Student: The target is the LPS-assembly lipoprotein LptE from Marinobacter, which works with LptD to place lipopolysaccharide in the outer membrane. What does the surface covered by this 63-residue minibinder look like? These are the two chains, each numbered from its first residue.
Target: MPKTSRTPNRLAAFMAAFLPLALTGCGFQLRGAPPVSAALQPLGVECDASVPFDLCDTLRTQLEEGGIEVVDSEQAAYQLTLDNFSETRRASAIQLDASAAEYDLRQSVDVNVTSDDGVPVLIDAEVRSSEIYSYDETNVLAKRREEEELRNNLYQRLAQQSIFRLAPLTEERLKVIREDFKAKQQSEGAEQQ
Starting binder: GYYDYYSSEEYKTYAYSARLLIEDGDKEGYRAFMQWFKENDEDAYYYLREIFPEGDEFLELDQ

Predicted complex (target, then binder):
């Protein structure tokens, strides 16, 4: 049974052979990236404490898949911030015997964009998403998993809505926003006298 | 319907951005925006064309 003891590189060779394949595929469920204005890059993305981490991560992922350079806030020309996340669950249909019902899971978040020199480009732009699902109390554990998957699907839709809200923020519109902001500051500064 | 009511909240976001693209005369931006809906959400595509028929001149539609 001759066996050389020098085989640790076989595991490394297998890992190296699989690394390129793993880098190209991780089971994304994408609908094609929503269009986003290239004028907003490099873009920082931050989320306040109310915003689920998975929503924030989904937004970053969709922006990057749409070809936007997402960077740390210190390097960003524009800072996107999500805040004021809300989730509610409401009955949308209830049987007469109060059994098996339809529920509406609703989510909302505010989208904000500020330039690195402090121009407010977008303030408190609310986006909303919802989904109707059936609930069956006789199978609670299976329904918790379905609700978690539904919640993740709603994060995808909120992220898409946030990006669609940015679509008109082109170079020309951003220029107008900046000029109007500077003119307003100068006018208000003169009138304080 | 009930479903139409809840889906209208998402359509408000779409309508807001479509309106701005049309008002700015951004033909390429509006085409790219609307092409996404044509491929991924046809109900929203036709809804946006119904409420903003003036945007159709940007889309270069055939008869």
């Amino acid at each position: 049974m001759p066996k050389t003891s020098r085989t640790p590189n076989r595991l490394a060779a297998f890992m190296a052979a699989f690394l390129p394949l793993a880098l190209t595929g991780c089971g994304f469920q994408l609908r094609g990236a929503p269009p986003v204005s290239a004028a907003l890059q490099p873009l920082g993305v931050e989320c306040d404490a109310s915003v689920p981490f998975d929503l924030c991560d989904t937004l970053r992922t969709q922006l990057e898949e749409g070809g936007i350079e997402v960077v740390d806030s210190e390097q960003a020309a524009y800072q996107l911030t999500l805040d004021n996340f809300s989730e509610t669950r409401r009955a949308s249909a209830i049987q007469l015997d109060a059994s098996a019902a339809e529920y509406d899971l609703r989510q909302s978040v505010d989208v904000n964009v500020t330039s690195d020199d402090g121009v407010p480009v977008l303030i408190d732009a609310e986006v909303r998403s919802s989904e109707i699902y059936s609930y069956d109390e006789t199978n609670v554990l299976a329904k918790r998993r379905e609700e978690e998957e539904l919640r993740n699907n709603l994060y995808q839709r909120l992220a898409q809505q946030s990006i669609f809200r940015l679509a008109p923020l082109t170079e020309e519109r951003l220029k107008v926003i900046r000029e109007d902001f500077k003119a307003k500051q100068q006018s208000e500064g003169a009138e304080q006298q | 319907g009930y479903y139409d009511y809840y889906s209208s909240e998402e359509y408000k976001t779409y309508a807001y951005s479509a309106r701005l693209l049309i008002e700015d005369g951004d033909k390429e931006g509006y085409r790219a925006f609307m092409q996404w809906f044509k491929e991924n959400d046809e109900d929203a595509y036709y809804y946006l064309r119904e409420i903003f028929p003036e945007g159709d001149e940007f889309l270069e539609l055939d008869q």

Tutor: It is a surface of two characters. One is greasy: F164, A167 and P168 on and beside a target helix, with P34 and P35 in a nearby loop. The other is polar and rich in positive charge: R157, R165 and R173, R128 on a neighboring strand, and R31 in the loop. The binder lays two helices here. Helix 1 brings E10 to R157 and S129, D24 to R173, and L20 and L21 to P168. Helix 2 brings F33 and F37 to F164, and W36 to F164 and the two prolines. Both the structures and the outcomes we discuss are computed, so every gain or loss in binding is a forecast that no experiment here has checked.

Student: The starting design is the first reference, then. Step one is A32→Q, on helix 2 of the binder. A32 only grazes the target's P35. What does a longer, polar side chain do there?

Tutor: It is predicted to be tolerated, with no real change, so the reference stays as it is. Q32 touches P35 as lightly as alanine does. Nearby, W36 gains packing on A33 while T13 loses its packing on R165. Probably the added amide matters little because it finds no polar partner on the target.

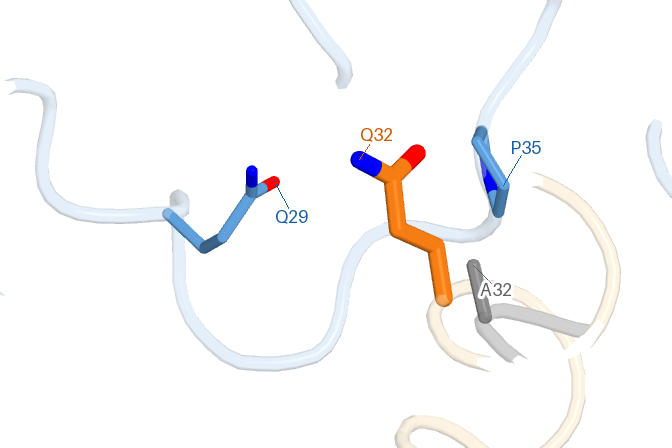
Close-up of A32→Q beside the target's Q29 and P35, with the old side chain in gray, the new one in orange and the target's residues in blue. Only one of the repeated predictions is pictured each time, with dashes for its possible hydrogen bonds; only those that persist from model to model count as bonds in the text.

Student: Next is L61→E, in the loop at the binder's C-terminal end. Does a new negative charge matter against such a positive target?

Tutor: The prediction hardly moves, and the reference is kept. Neither L61 nor E61 has a steady contact with the target. Charge helps only when it has a partner within reach, and here it seems to have none.

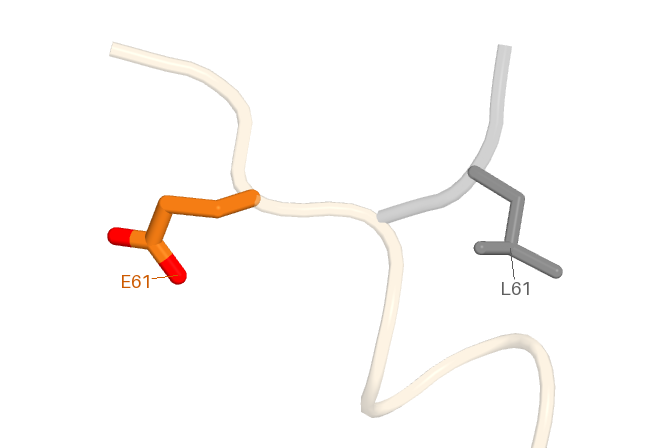
Close-up of L61→E, where no target residue is near enough to be drawn.

Student: Step three is E10→H, in the middle of helix 1. E10 pairs with R157, hydrogen-bonds to S129 and packs on S129 and Q161. Can histidine stand in?

Tutor: It is predicted to be severely damaging, so E10 stays. H10 keeps only the packing on Q161; the salt bridge and the hydrogen bond are both gone. The binder also shifts in its predicted pose, and Y16 loses its hydrogen bond to R165. The likely reason is charge: histidine is neutral or positive, so it cannot replace glutamate's attraction to an arginine.

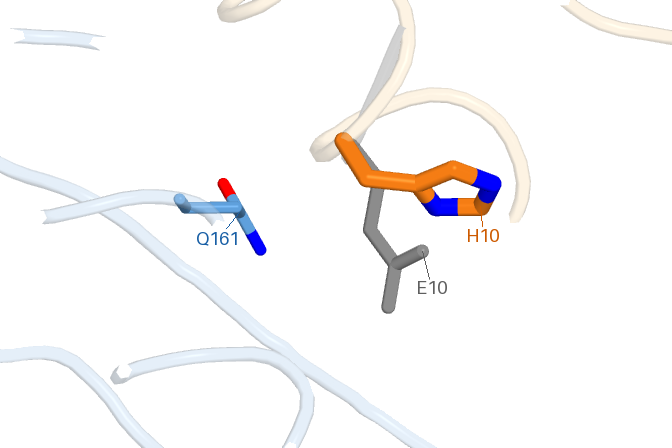
Close-up of E10→H beside the target's Q161.

Student: Now Y6→N, in the loop before helix 1. Y6 hydrogen-bonds to D104 and packs on D104 and R106, so it looks busy.

Tutor: Even so, the mutation is predicted to be tolerated, and the reference does not change. N6 gives up all those contacts for a light touch on S130 and R157, and the pose shifts. The contacts alone would suggest a loss, so they don't explain this result. One cautious reading is that Y6's contacts, at the edge of the interface, add little.

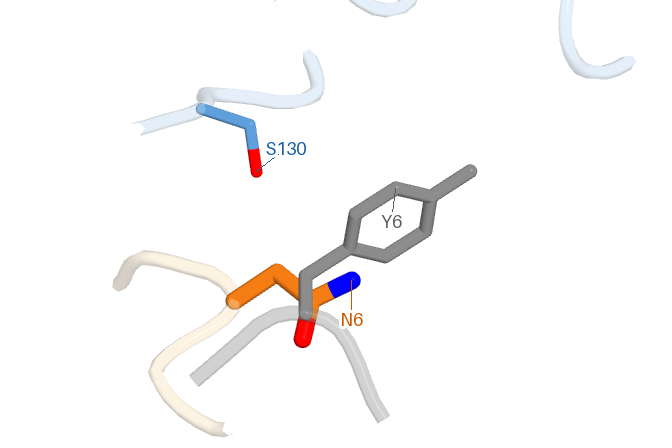
Close-up of Y6→N beside the target's S130.

Student: Step five brings two mutations at once: Y3→H in the same loop, and L20→Y on helix 1. Y3 brushes I132, while L20 packs on P168 and R173.

Tutor: The pair comes out behind in the prediction and is not adopted. H3 loses the light touch on I132, whereas Y20 still packs on both P168 and R173. The listed contacts barely change, so they don't account for the drop, and with two mutations made together we can't say which one is responsible.

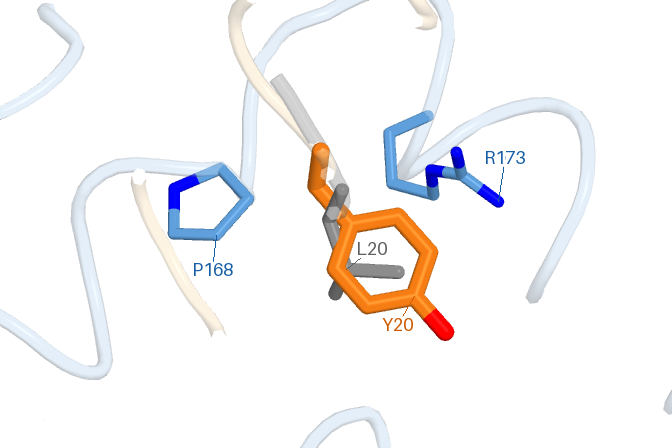
Close-up of L20→Y, made together with Y3→H, beside the target's P168 and R173.

Student: Then D26→A, in the loop between helices 1 and 2. D26 sits lightly against T170. Does losing an acid hurt on a surface with so many arginines?

Tutor: No, it is predicted to be advantageous, by a clear margin, and D26→A is carried into the new reference. A26 touches T170 just as lightly, and W36 gains a hydrogen bond to the backbone of A33. D26 has no arginine partner in the model, so perhaps an unpaired charge beside the target is a cost that alanine removes.

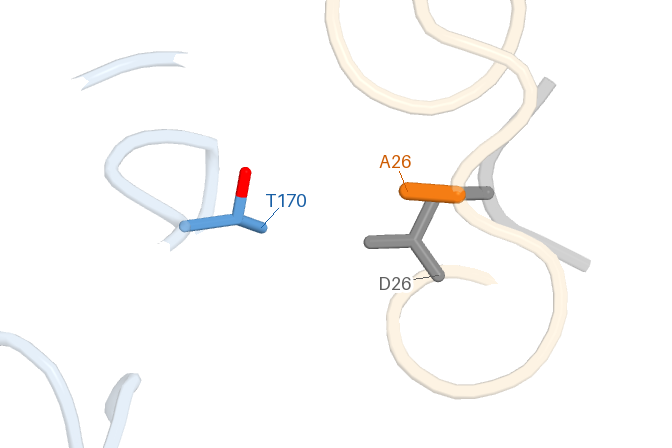
Close-up of D26→A beside the target's T170.

Student: With A26 in place, step seven is G29→A, near the start of helix 2. G29 has no steady contact with the target.

Tutor: It makes no real difference in the prediction, and G29 remains. A29 gains a slight touch on T170. Elsewhere, E9 loses its salt bridge with R128, and W36 loses both its hydrogen bond to the backbone of A33 and its packing on P35. Those losses would suggest a penalty, yet none is predicted, so the contacts leave the result unexplained.

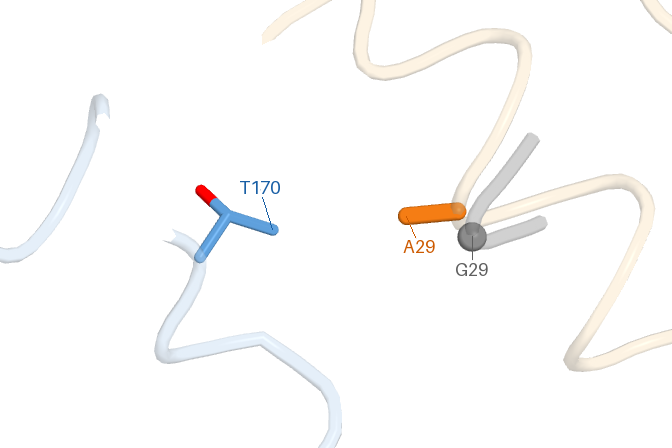
Close-up of G29→A beside the target's T170.

Student: L21→I looks like the mildest swap so far. L21 is on helix 1, packed on A167 and P168, and isoleucine is just as greasy.

Tutor: It is nevertheless predicted to diminish binding, so L21 is kept. I21 packs on the same two residues, though E9 loses its salt bridge with R128. Size and polarity are matched, which leaves shape: isoleucine branches closer to the backbone and may fit this spot less well.

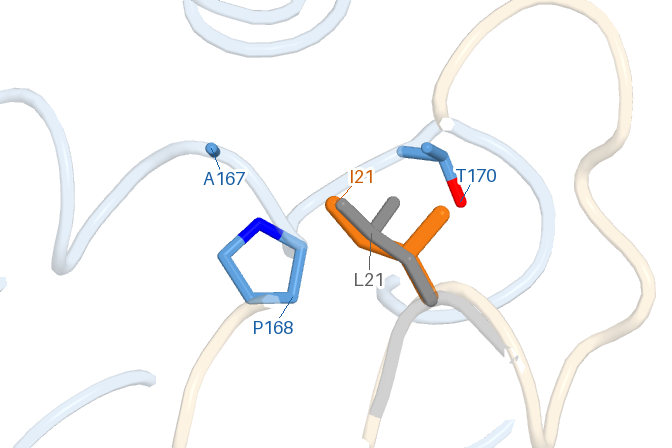
Close-up of L21→I beside the target's A167, P168 and T170.

Student: Step nine is another pair: Y5→D in the first loop and I51→L on helix 3. Neither residue has a steady contact with the target.

Tutor: Together they leave predicted binding about where it was, and neither is adopted. D5 and L51 make no steady contact either. With nothing gained or lost at the interface by either residue, a flat result is unsurprising.

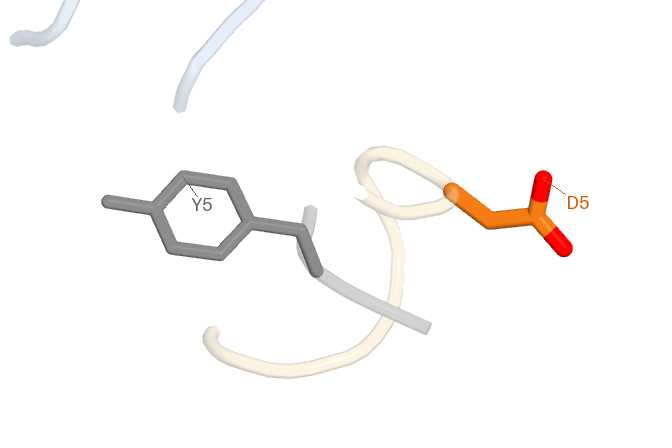
Close-up of Y5→D, made together with I51→L, where no target residue is near enough to be drawn.

Student: Now E9→S, at the start of helix 1. E9 packs on R128 and forms a salt bridge with it. Is this E10 all over again?

Tutor: Not in the prediction: serine is tolerated here, with the reference unchanged. S9 still packs on R128 and hydrogen-bonds to its backbone. That new bond may make up for the lost charge pair, whereas H10 had no such replacement.

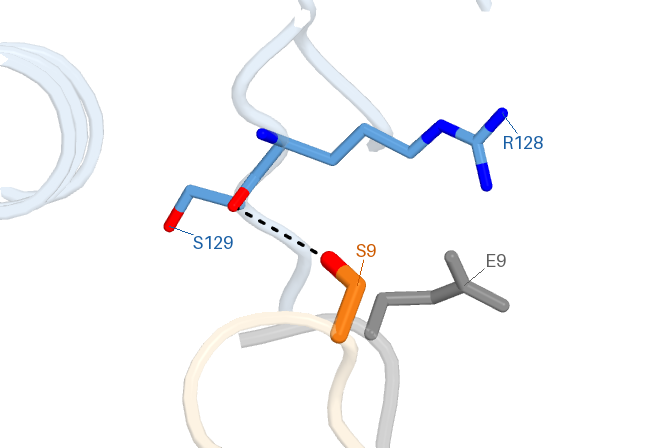
Close-up of E9→S beside the target's R128 and S129.

Student: Step eleven returns to Y5 with a greasy side chain, Y5→L, and nothing else changed.

Tutor: Predicted binding again stays level, and Y5 is retained. L5, like Y5 in this reference, has no steady contact with the target, which probably explains why its chemistry counts for little.

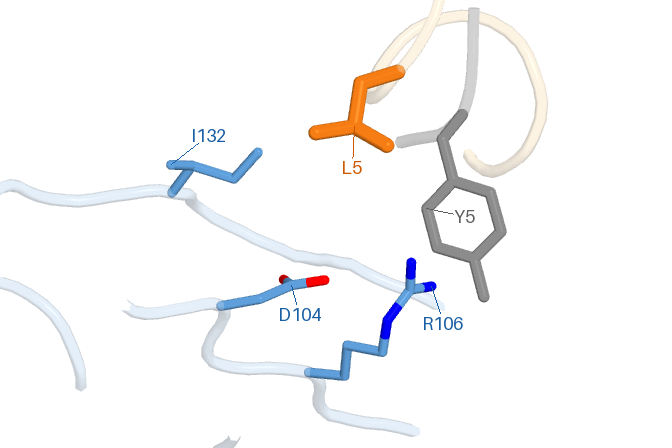
Close-up of Y5→L, with the target's D104, R106 and I132 drawn.

Student: Next, L20→H on helix 1. L20 packs on P168 and R173, and histidine is more polar.

Tutor: This one comes out ahead, plainly so, and H20 joins A26 in the new reference. The contacts don't show why. H20 keeps P168 but drops R173. E9 loses its salt bridge with R128, E10 its hydrogen bond to S129, and W36 its hydrogen bond to the backbone of A33; the one gain is W36 packing on G32. It is best taken as a prediction without a clear cause.

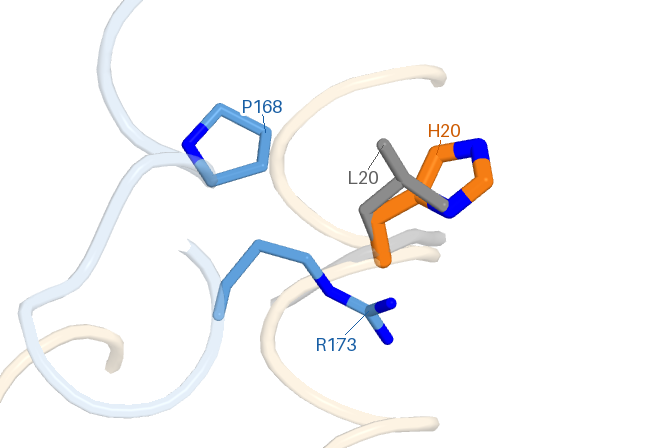
Close-up of L20→H beside the target's P168 and R173.

Student: Step thirteen joins S7→N, in the first loop, with L61→E at the far end. S7 hydrogen-bonds to R157, and L61 touches nothing on the target.

Tutor: The pair is predicted to be neutral, so both original residues stay. N7 loses the bond to R157 and finds no steady contact, and E61 has none either. E10 also holds R157, which may be why losing S7's bond costs so little.

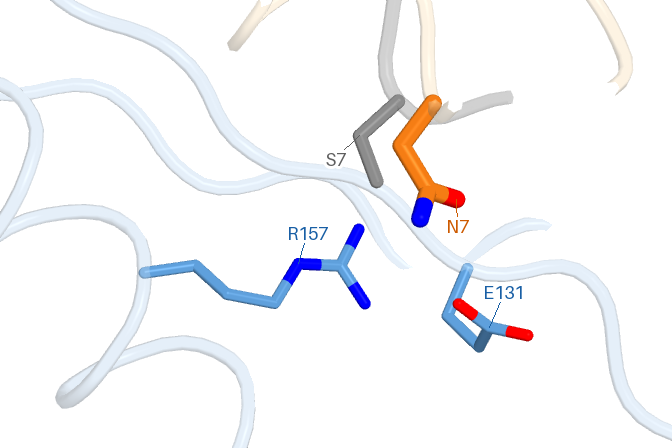
Close-up of S7→N, made together with L61→E, beside the target's E131 and R157.

Student: And S7→N by itself?

Tutor: Also tolerated, with no change of reference. N7 again loses the hydrogen bond to R157. This isolates the mutation: L61→E was not hiding a cost at position 7.

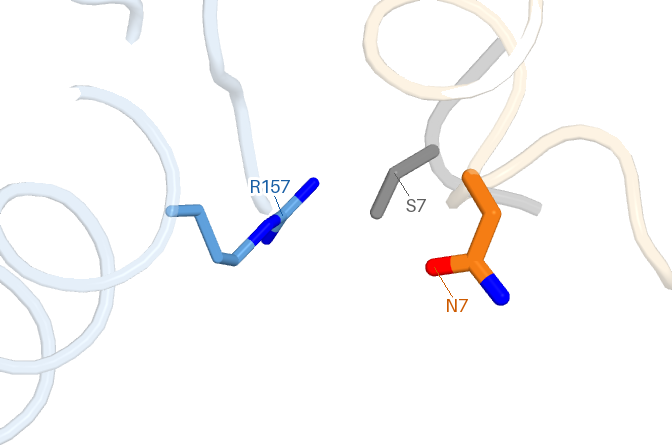
Close-up of S7→N on its own beside the target's R157.

Student: Step fifteen pairs Y14→M with H20→L, both on helix 1. Y14 hydrogen-bonds to Q160 and packs on F164; H20 packs on P168. The second mutation restores the original leucine.

Tutor: Together they are predicted to boost binding, again clearly, and both enter the reference. M14 keeps the packing on F164 without the bond to Q160, and L20 packs on P168 and R173. The pose shifts: Y5 now packs on R157 and hydrogen-bonds to it through its backbone, and Y6 hydrogen-bonds to Q160. In exchange, T13 loses its contacts with Q161, and Y16 its hydrogen bond to R165. Flexible, greasy methionine may suit F164, but the credit can't be divided between the two mutations.

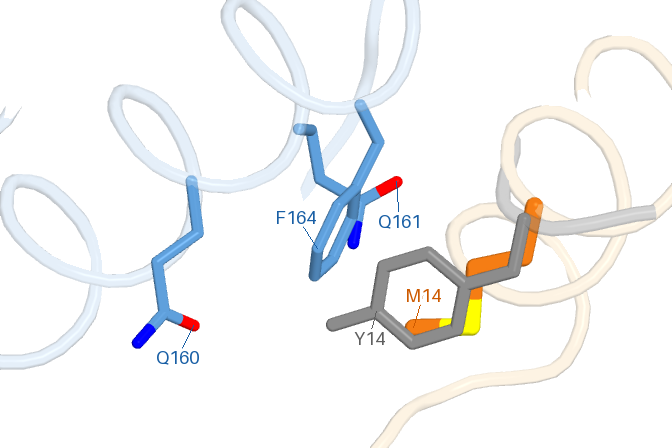
Close-up of Y14→M, made together with H20→L, beside the target's Q160, Q161 and F164.

Student: Which design stands at the end, and how does it differ from the start?

Tutor: The last reference is the overall best, and it is predicted to bind far better than the starting design. It differs at only two positions, Y14→M and D26→A, since position 20 is leucine again.
Final binder: GYYDYYSSEEYKTMAYSARLLIEDGAKEGYRAFMQWFKENDEDAYYYLREIFPEGDEFLELDQ

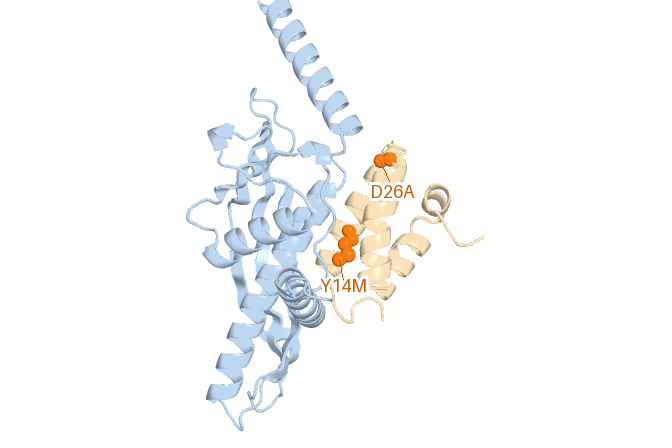
The whole final complex, with the target in pale blue, the binder in pale orange, and the side chains that differ from the start as orange spheres.

Student: So what does this target want from a binder?

Tutor: The predictions favor an acid at position 10, facing R157 and S129; histidine there brings the one severe loss. D24 against R173 and, in the final model, D41 against R31 follow the same logic, though neither is tested by mutation. Position 9 is more forgiving, accepting glutamate or serine against R128.

The greasy patch calls for greasy side chains. F33, F37 and W36 cover F164, A167 and the loop prolines, but their importance is read from contacts alone, as none of them is varied. At position 21, leucine is favored over isoleucine. At position 14, methionine looks promising against F164, though it is only seen arriving with L20. Position 20 depends on its surroundings or its partners: histidine beats leucine when Y14 is present, leucine returns in the winning pair with M14, and tyrosine appears only in a losing pair with Y3→H.

What to avoid is an acid with no partner, as D26 seems to be, and the loss of one that has a partner, as E10 does. Changes at positions 5, 7, 29, 32 and 61 shift little in the prediction, so they are poor places to look for gains. Y5 does touch R31 and R157 in the final model, however, and its mutations are not retried there.